# Substitutions in a minibinder against a YolD-like protein

The surface covered by this binder, on a YolD-like family protein from Flavobacteriaceae, consists mainly of short strands and their adjoining loops. It offers a tryptophan, a valine, several polar and charged side chains, and exposed backbone. A 70-residue minibinder lay across it with two helices. All structures and effects on binding described here were computed, and none was measured.

Target sequence: MTTTFKPIEKEAIADLIFPVTDVLTDKHEILQRKQDLERAMVIGNTEHVKIEIFFEDDKEQYVTNTTVWAVTPEHIVLKKGVTIPIKRIYRII

Starting binder: NHLSEEQLYQIASLRLKEEVERWEREEAEGAAAGGDPRASRRRKRRAQRAVQRIQDEYERKMDEARRRRQ

Predicted starting complex, target first:
């Protein structure tokens, strides 16, 4: 797989269009993704650590390096009012 | 009473979660009622502004707290 995730600044993410579909199909990966995001939120809260978030809009795959402020049932909340639907996230590091 | 940086972050995180969950519920209700794209865009922009306001307030409080420690 030669897909390269493009770096994107969080300010540009607000303009992206996200399909409603999940980029993952395996239920174990889906559960792990949610757990990882909740753990990243706790770490961001206590240590202000940035993480890499790999995700996809309707056209391209992106990576952004930032902190996770909140996790809701359907979204993560980043700085500057930016949200990403959890279903569009491949993984975090 | 001065809140710690951790407490300020936790309060902001909770407020953000509440605002975005409200938006998520409103979107689900709008989709069930026929899914008007103009209404959806208005709801999203309103939610974005509300989230931005909460984060700006947090940053102001954090800056004040840091200045007191210098």
């Amino acid at each position: 797989m030669t897909t390269t995730f493009k770096p994107i600044e969080k300010e540009a993410i607000a303009d992206l269009i996200f399909p409603v579909t999940d980029v993952l199909t395996d239920k174990h990966e889906i559960l792990q993704r949610k757990q990882d995001l909740e753990r990243a939120m706790v770490i961001g809260n206590t240590e202000h650590v940035k993480i890499e978030i790999f995700f996809e809009d309707d056209k391209e795959q992106y990576v952004t390096n930032t902190t996770v402020w909140a996790v809701t049932p359907e979204h993560i909340v980043l700085k500057k009012g930016v949200t990403i639907p959890i279903k569009r996230i491949y993984r975090i590091i | 009473n001065h809140l710690s940086e951790e407490q300020l972050y936790q309060i902001a995180s909770l407020r953000l979660k509440e605002e975005v969950e409200r938006w998520e519920r409103e979107e689900a209700e709008g989709a069930a009622a026929g899914g008007d794209p103009r209404a959806s865009r208005r709801r999203k922009r309103r939610a974005q502004r509300a989230v931005q306001r909460i984060q700006d307030e947090y940053e102001r409080k954090m800056d004040e707290a840091r200045r007191r420690r210098q």

Each mutant was made from the best design so far and compared with it. Substitutions always refer to the binder.

## E24I/Q55K

Mutant E24I/Q55K had far lower predicted affinity than the starting design. Binder E24 had hydrogen-bonded to target T72, H75 and the E74 backbone, and binder Q55 to the backbone of target L78, K80 and G81. Isoleucine cannot form such bonds, and lysine cannot accept them as glutamine does. The mutant could not be placed reliably, and either change may have been responsible.

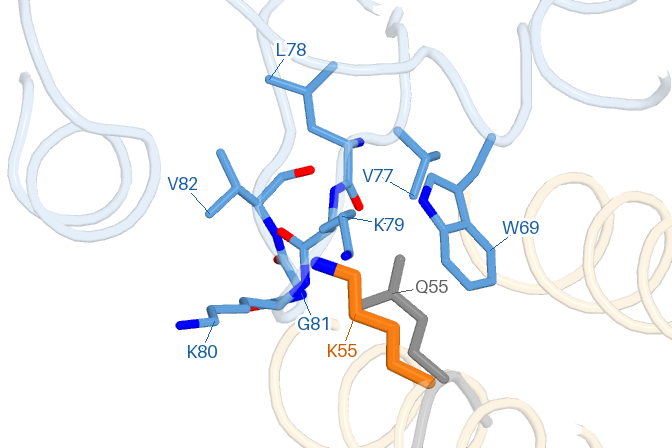
Q55K laid onto the earlier pose near target W69 and L78 to G81, with the old side chain gray, the new one orange and target residues blue. Each close-up shows one of several predicted models, with close polar atoms joined by dashes; the text goes by what most predictions agree on, which may be fewer bonds.

## E24L/Q52D

Against E24L/Q52D, the starting design was predicted to remain much the better binder. Leucine removed the hydrogen-bonding group at position 24, while aspartate shortened a side chain that had rested on target K80. No dependable binding geometry emerged, and the two effects could not be separated.

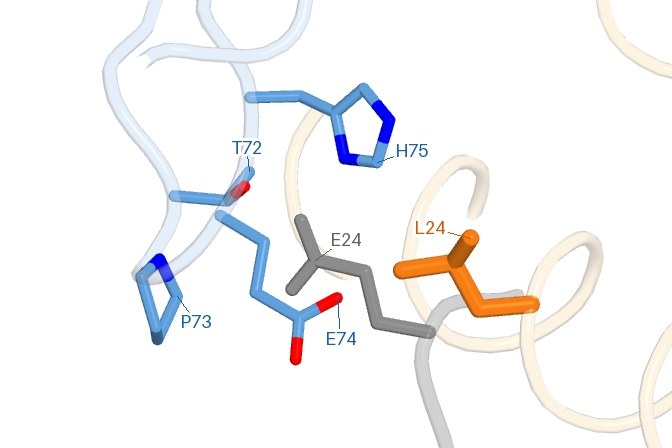
E24L beside target T72, P73, E74 and H75.

## A12R

The complex bearing A12R was likely far looser than the starting one. Binder A12, in the first helix, had only grazed target W69. The mutant's placement was uncertain, but a long, charged arginine plausibly did not fit where a methyl group had sat.

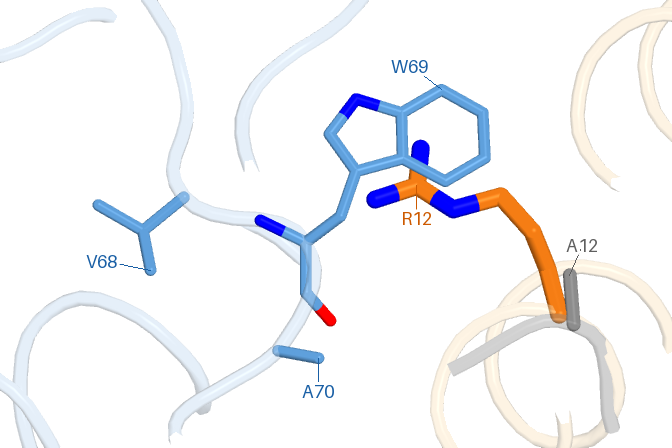
A12R laid onto the earlier pose near target V68, W69 and A70.

## Q52E

Mutant Q52E had about the same predicted affinity as the starting design. Glutamine in the second helix had leaned on target K80, whereas glutamate only brushed K80 and G81. The opposite charges formed no salt bridge.

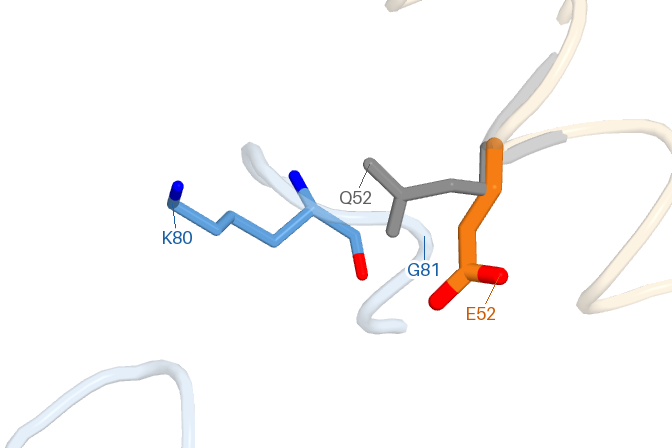
Q52E beside target K80 and G81.

## Y9E/V20L

Y9E/V20L left the starting design far ahead in predicted binding. Binder Y9 had lain against target G44, N45 and W69, and binder V20 against target T72, H75 and V77. Trading an aromatic ring for a charge probably hurt, though without a trustworthy structure or a separate test, leucine could not be cleared.

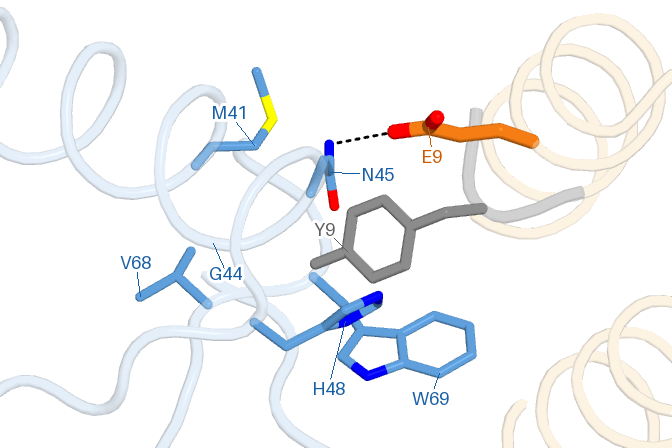
Y9E among target G44, N45, V68 and W69.

## Q10N/E24I

With Q10N/E24I, the modelled complex was much looser. Binder position 10 lost a faint contact with target N45. I24 still touched target H75 but made none of glutamate's hydrogen bonds, and nearby binder V20 and E21 lost packing. A new bond from binder Q48 to the target K80 backbone apparently did not compensate.

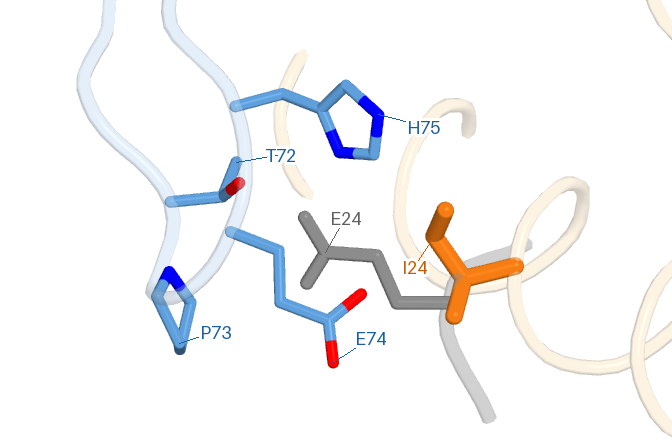
E24I beside target T72, P73, E74 and H75.

## L16D

Mutant L16D showed a large drop in predicted affinity. Leucine had rested against target W69 and V77. No reliable arrangement was obtained for aspartate, but a carboxylate would be expected to pay heavily for shedding water beside these nonpolar side chains.

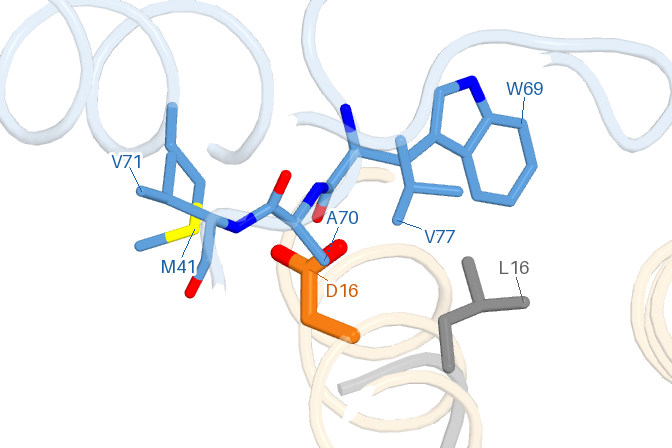
L16D laid onto the earlier pose near target W69, A70 and V77.

## Q52R

Q52R was predicted to match the starting design as a binder. Arginine only skimmed target K80 and G81, much as glutamate had. Tolerance of either charge suggested that glutamine's contact with K80 contributed little.

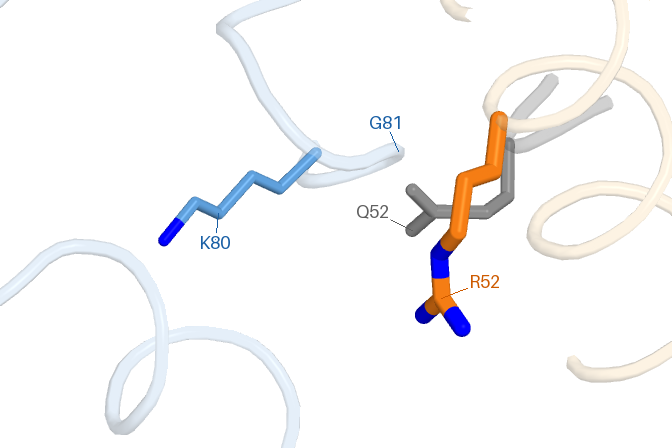
Q52R beside target K80 and G81.

## L16F/E24K

The L16F/E24K complex was likely much looser than the starting one, and its geometry was unresolved. Phenylalanine may have crowded target W69 and V77, while lysine could not accept the hydrogen bonds that binder E24 had made around target H75. Neither substitution was tested alone.

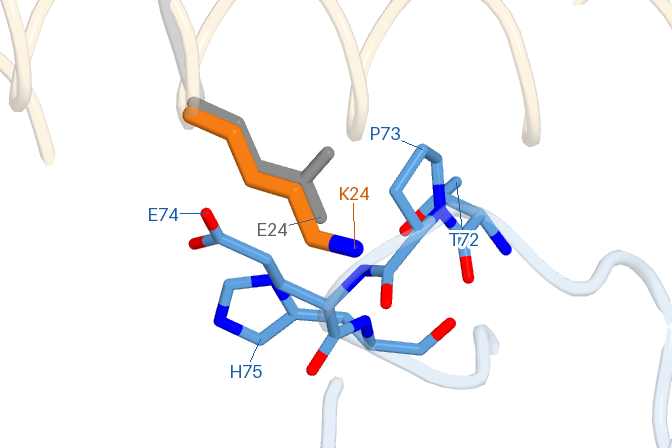
E24K laid onto the earlier pose near target T72 to H75.

## E24R

Mutant E24R had lower predicted affinity than the starting design. Binder E24 sat near the like-charged target E74, so reversing its charge might have seemed attractive. Arginine did touch E74, but the hydrogen bonds at position 24 vanished, as did the one from binder S13 to the target W69 backbone. Glutamate's bonds seemed to outweigh any repulsion.

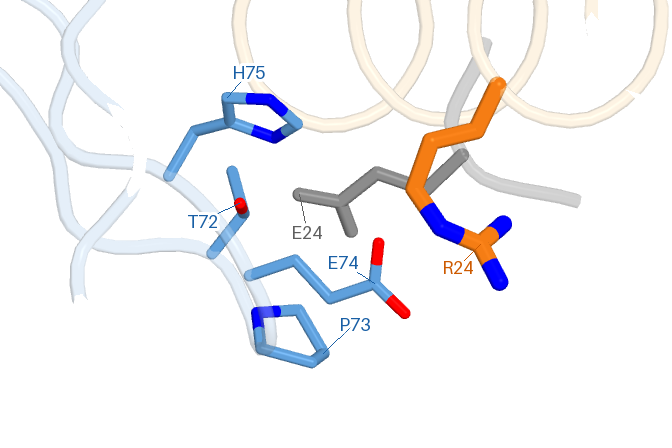
E24R beside target T72, P73, E74 and H75.

## E59R

Compared with E59R, the starting design was expected to bind far better. Binder E59 had lightly touched target K79, whereas arginine found no stable contact. Binder Q52 also left target K80, although binder Y9 gained a hydrogen bond to target N45. Repulsion from the lysines was plausible, but these small shifts did not explain so large a loss.

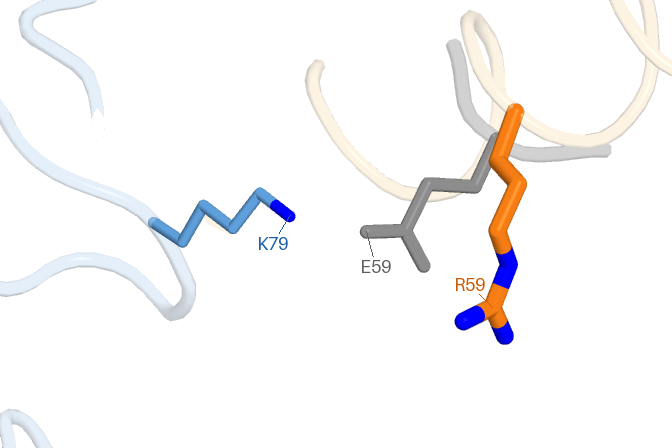
E59R beside target K79.

## Y9N/V20I

The complex carrying Y9N/V20I was predicted to be looser. Asparagine bonded to the target N45 backbone but gave up tyrosine's contact with W69, and binder S13 lost its backbone bond to that tryptophan. Isoleucine kept valine's partners and added target T83. The missing ring was thus the likelier cause, though this was not isolated.

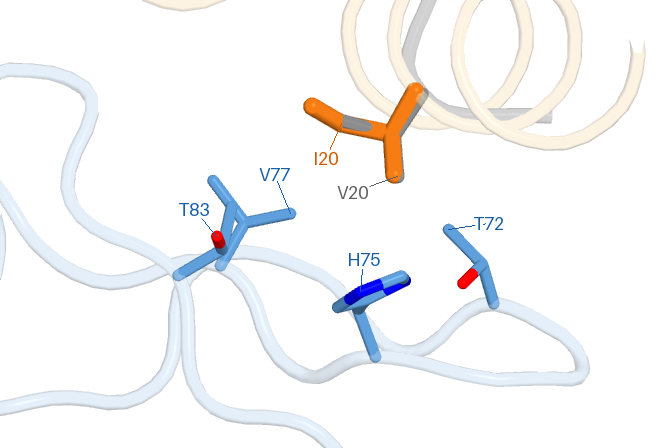
V20I among target T72, H75, V77 and T83.

## Q7E/Q52D

Mutant Q7E/Q52D had lower computed affinity than the starting design. Binder position 7 made no lasting contact before or after, and D52 grazed target K80 and G81, just as the tolerated glutamate and arginine had. The contacts did not account for the decline.

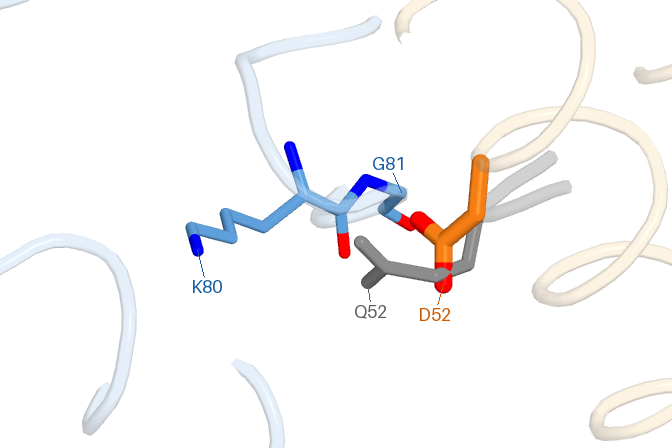
Q52D beside target K80 and G81.

## Q10T

Q10T roughly equalled the starting design in predicted binding. Both glutamine and threonine made only glancing contact with target N45, consistent with a position on the rim of the interface.

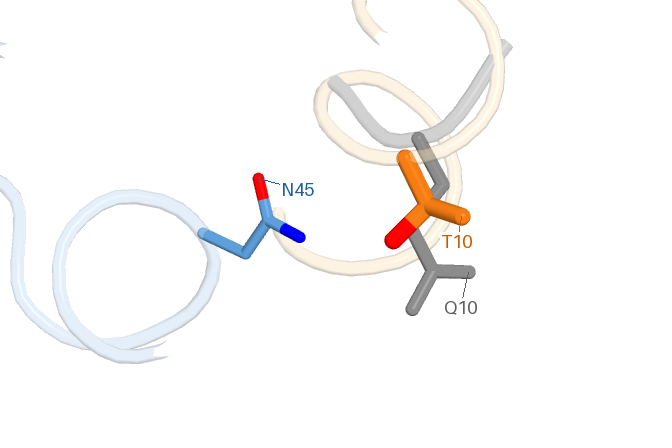
Q10T beside target N45.

## Y9F

The complex bearing Y9F was predicted to be tighter than the starting one. Phenylalanine stayed against target N45 and W69 while giving up contact with G44 and the hydrogen bond to the V68 backbone. The ring appeared to be what mattered, and tyrosine's hydroxyl may have cost more to strip of water than its bond returned. Y9F was carried forward as the best design so far.

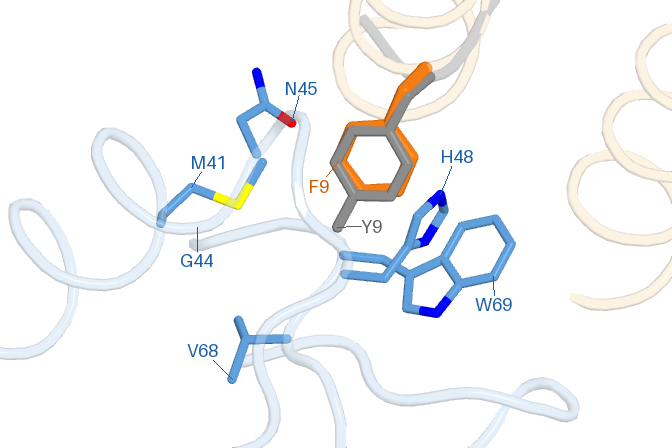
Y9F among target G44, N45, V68 and W69.

## Q52E on the Y9F background

Adding Q52E gave a predicted affinity similar to that of the best design so far. This time glutamate preserved the packing against target K80, yet its charge again brought no evident benefit. Glutamine was retained.

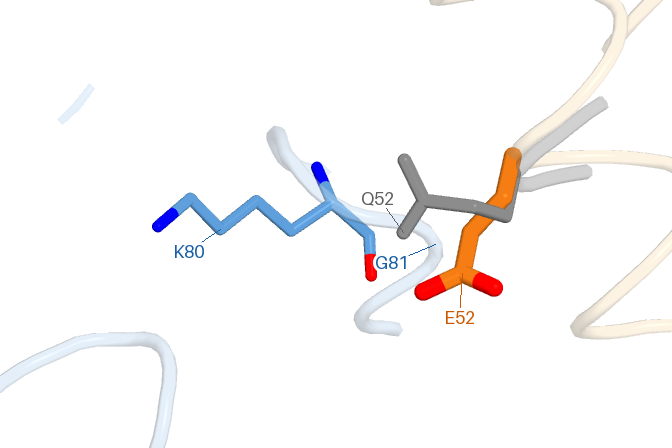
Q52E beside target K80 and G81.

## E24R on the Y9F background

When E24R was added, the best design so far remained the better predicted binder. Arginine now formed a salt bridge with target E74 and lay against H75, but glutamate's hydrogen bonds were gone. Binder V20 also lost target V77, and binder E21 lost target T72. The salt bridge seemed a poor exchange for a well-fitted polar network.

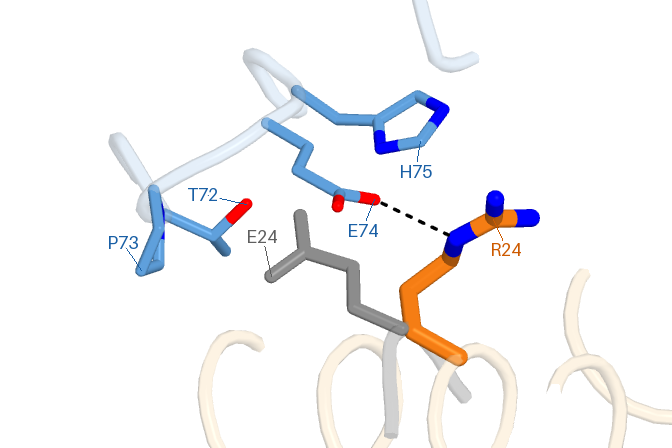
E24R beside target T72, P73, E74 and H75.

## L16M on the Y9F background

With L16M, the modelled complex was tighter than that of the best design so far. Methionine kept leucine's contact with target W69 but no longer pressed on V77. The contacts alone did not explain the gain, although a flexible, unbranched side chain may have fitted with less strain. L16M was kept alongside Y9F.

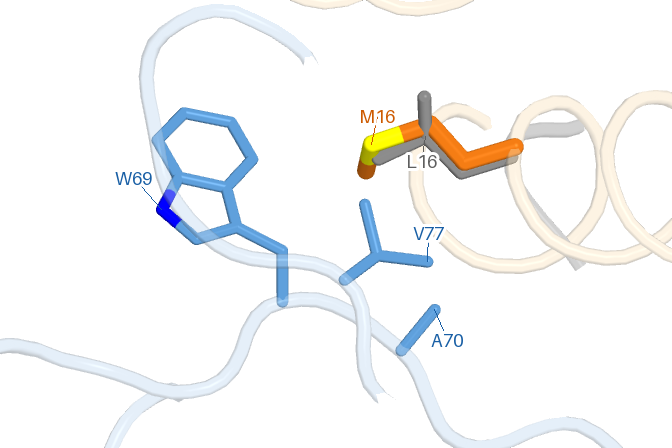
L16M beside target W69, A70 and V77.

## M16A/Y58T on the Y9F/L16M background

Mutant M16A/Y58T had higher predicted affinity than the best design so far. Alanine gave up methionine's contact with target W69 and only brushed A70 and V77, while threonine kept tyrosine's contact with W69. Binder A12 and E59 now also packed against W69, and binder F9 reached target T67. Smaller side chains may have let the helices settle around the tryptophan, though neither substitution could be credited alone. Both were kept.

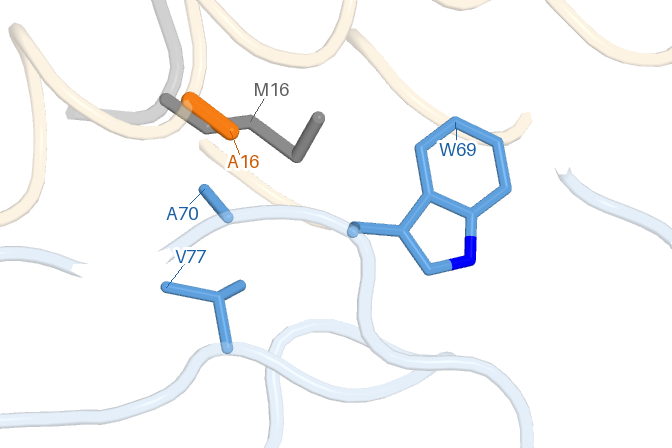
M16A beside target W69, A70 and V77.

## The resulting design

The best design overall carried Y9F/L16A/Y58T. It was predicted to bind far better than the starting design, and its interface was modelled with confidence.

Final binder: NHLSEEQLFQIASLRAKEEVERWEREEAEGAAAGGDPRASRRRKRRAQRAVQRIQDETERKMDEARRRRQ

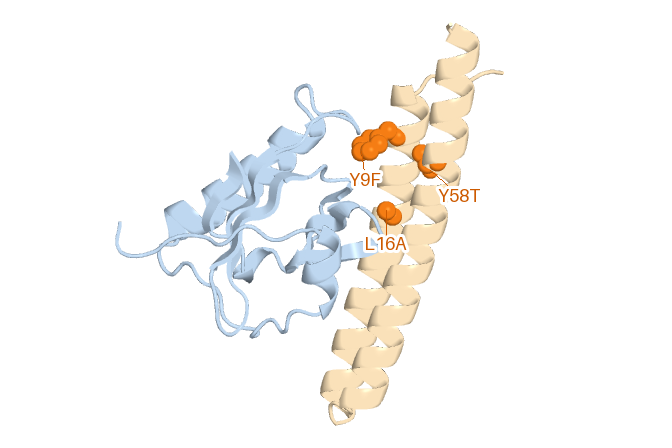
The final complex, with the target pale blue, the binder pale orange and side chains that differ from the start shown as orange spheres.

## What this target wants from a binder

The predictions favored a close, uncrowded fit around target W69. On the binder, that meant phenylalanine at 9, alanine at 12, and a nonpolar residue at 16, where alanine paired with threonine at 58 did best. Arginine at 12 and aspartate at 16 were strongly disfavored, and both double mutants lacking a ring at 9 fell behind.

Around target T72 to H75, the predictions favored a hydrogen-bonding glutamate at binder position 24, with V20 packed alongside. Every mutant that replaced E24 fared worse, even one that gained a salt bridge.

The final model also used binder S13 to bond to the target W69 backbone, and binder Q55 to bond to the backbone of target L78, K80 and G81, although neither was varied alone. Binder E59 formed a salt bridge with target K79, and the predictions argued against arginine in its place. Binder positions 10 and 52 offered some freedom, tolerating threonine at the former and glutamate or arginine at the latter without a predicted gain.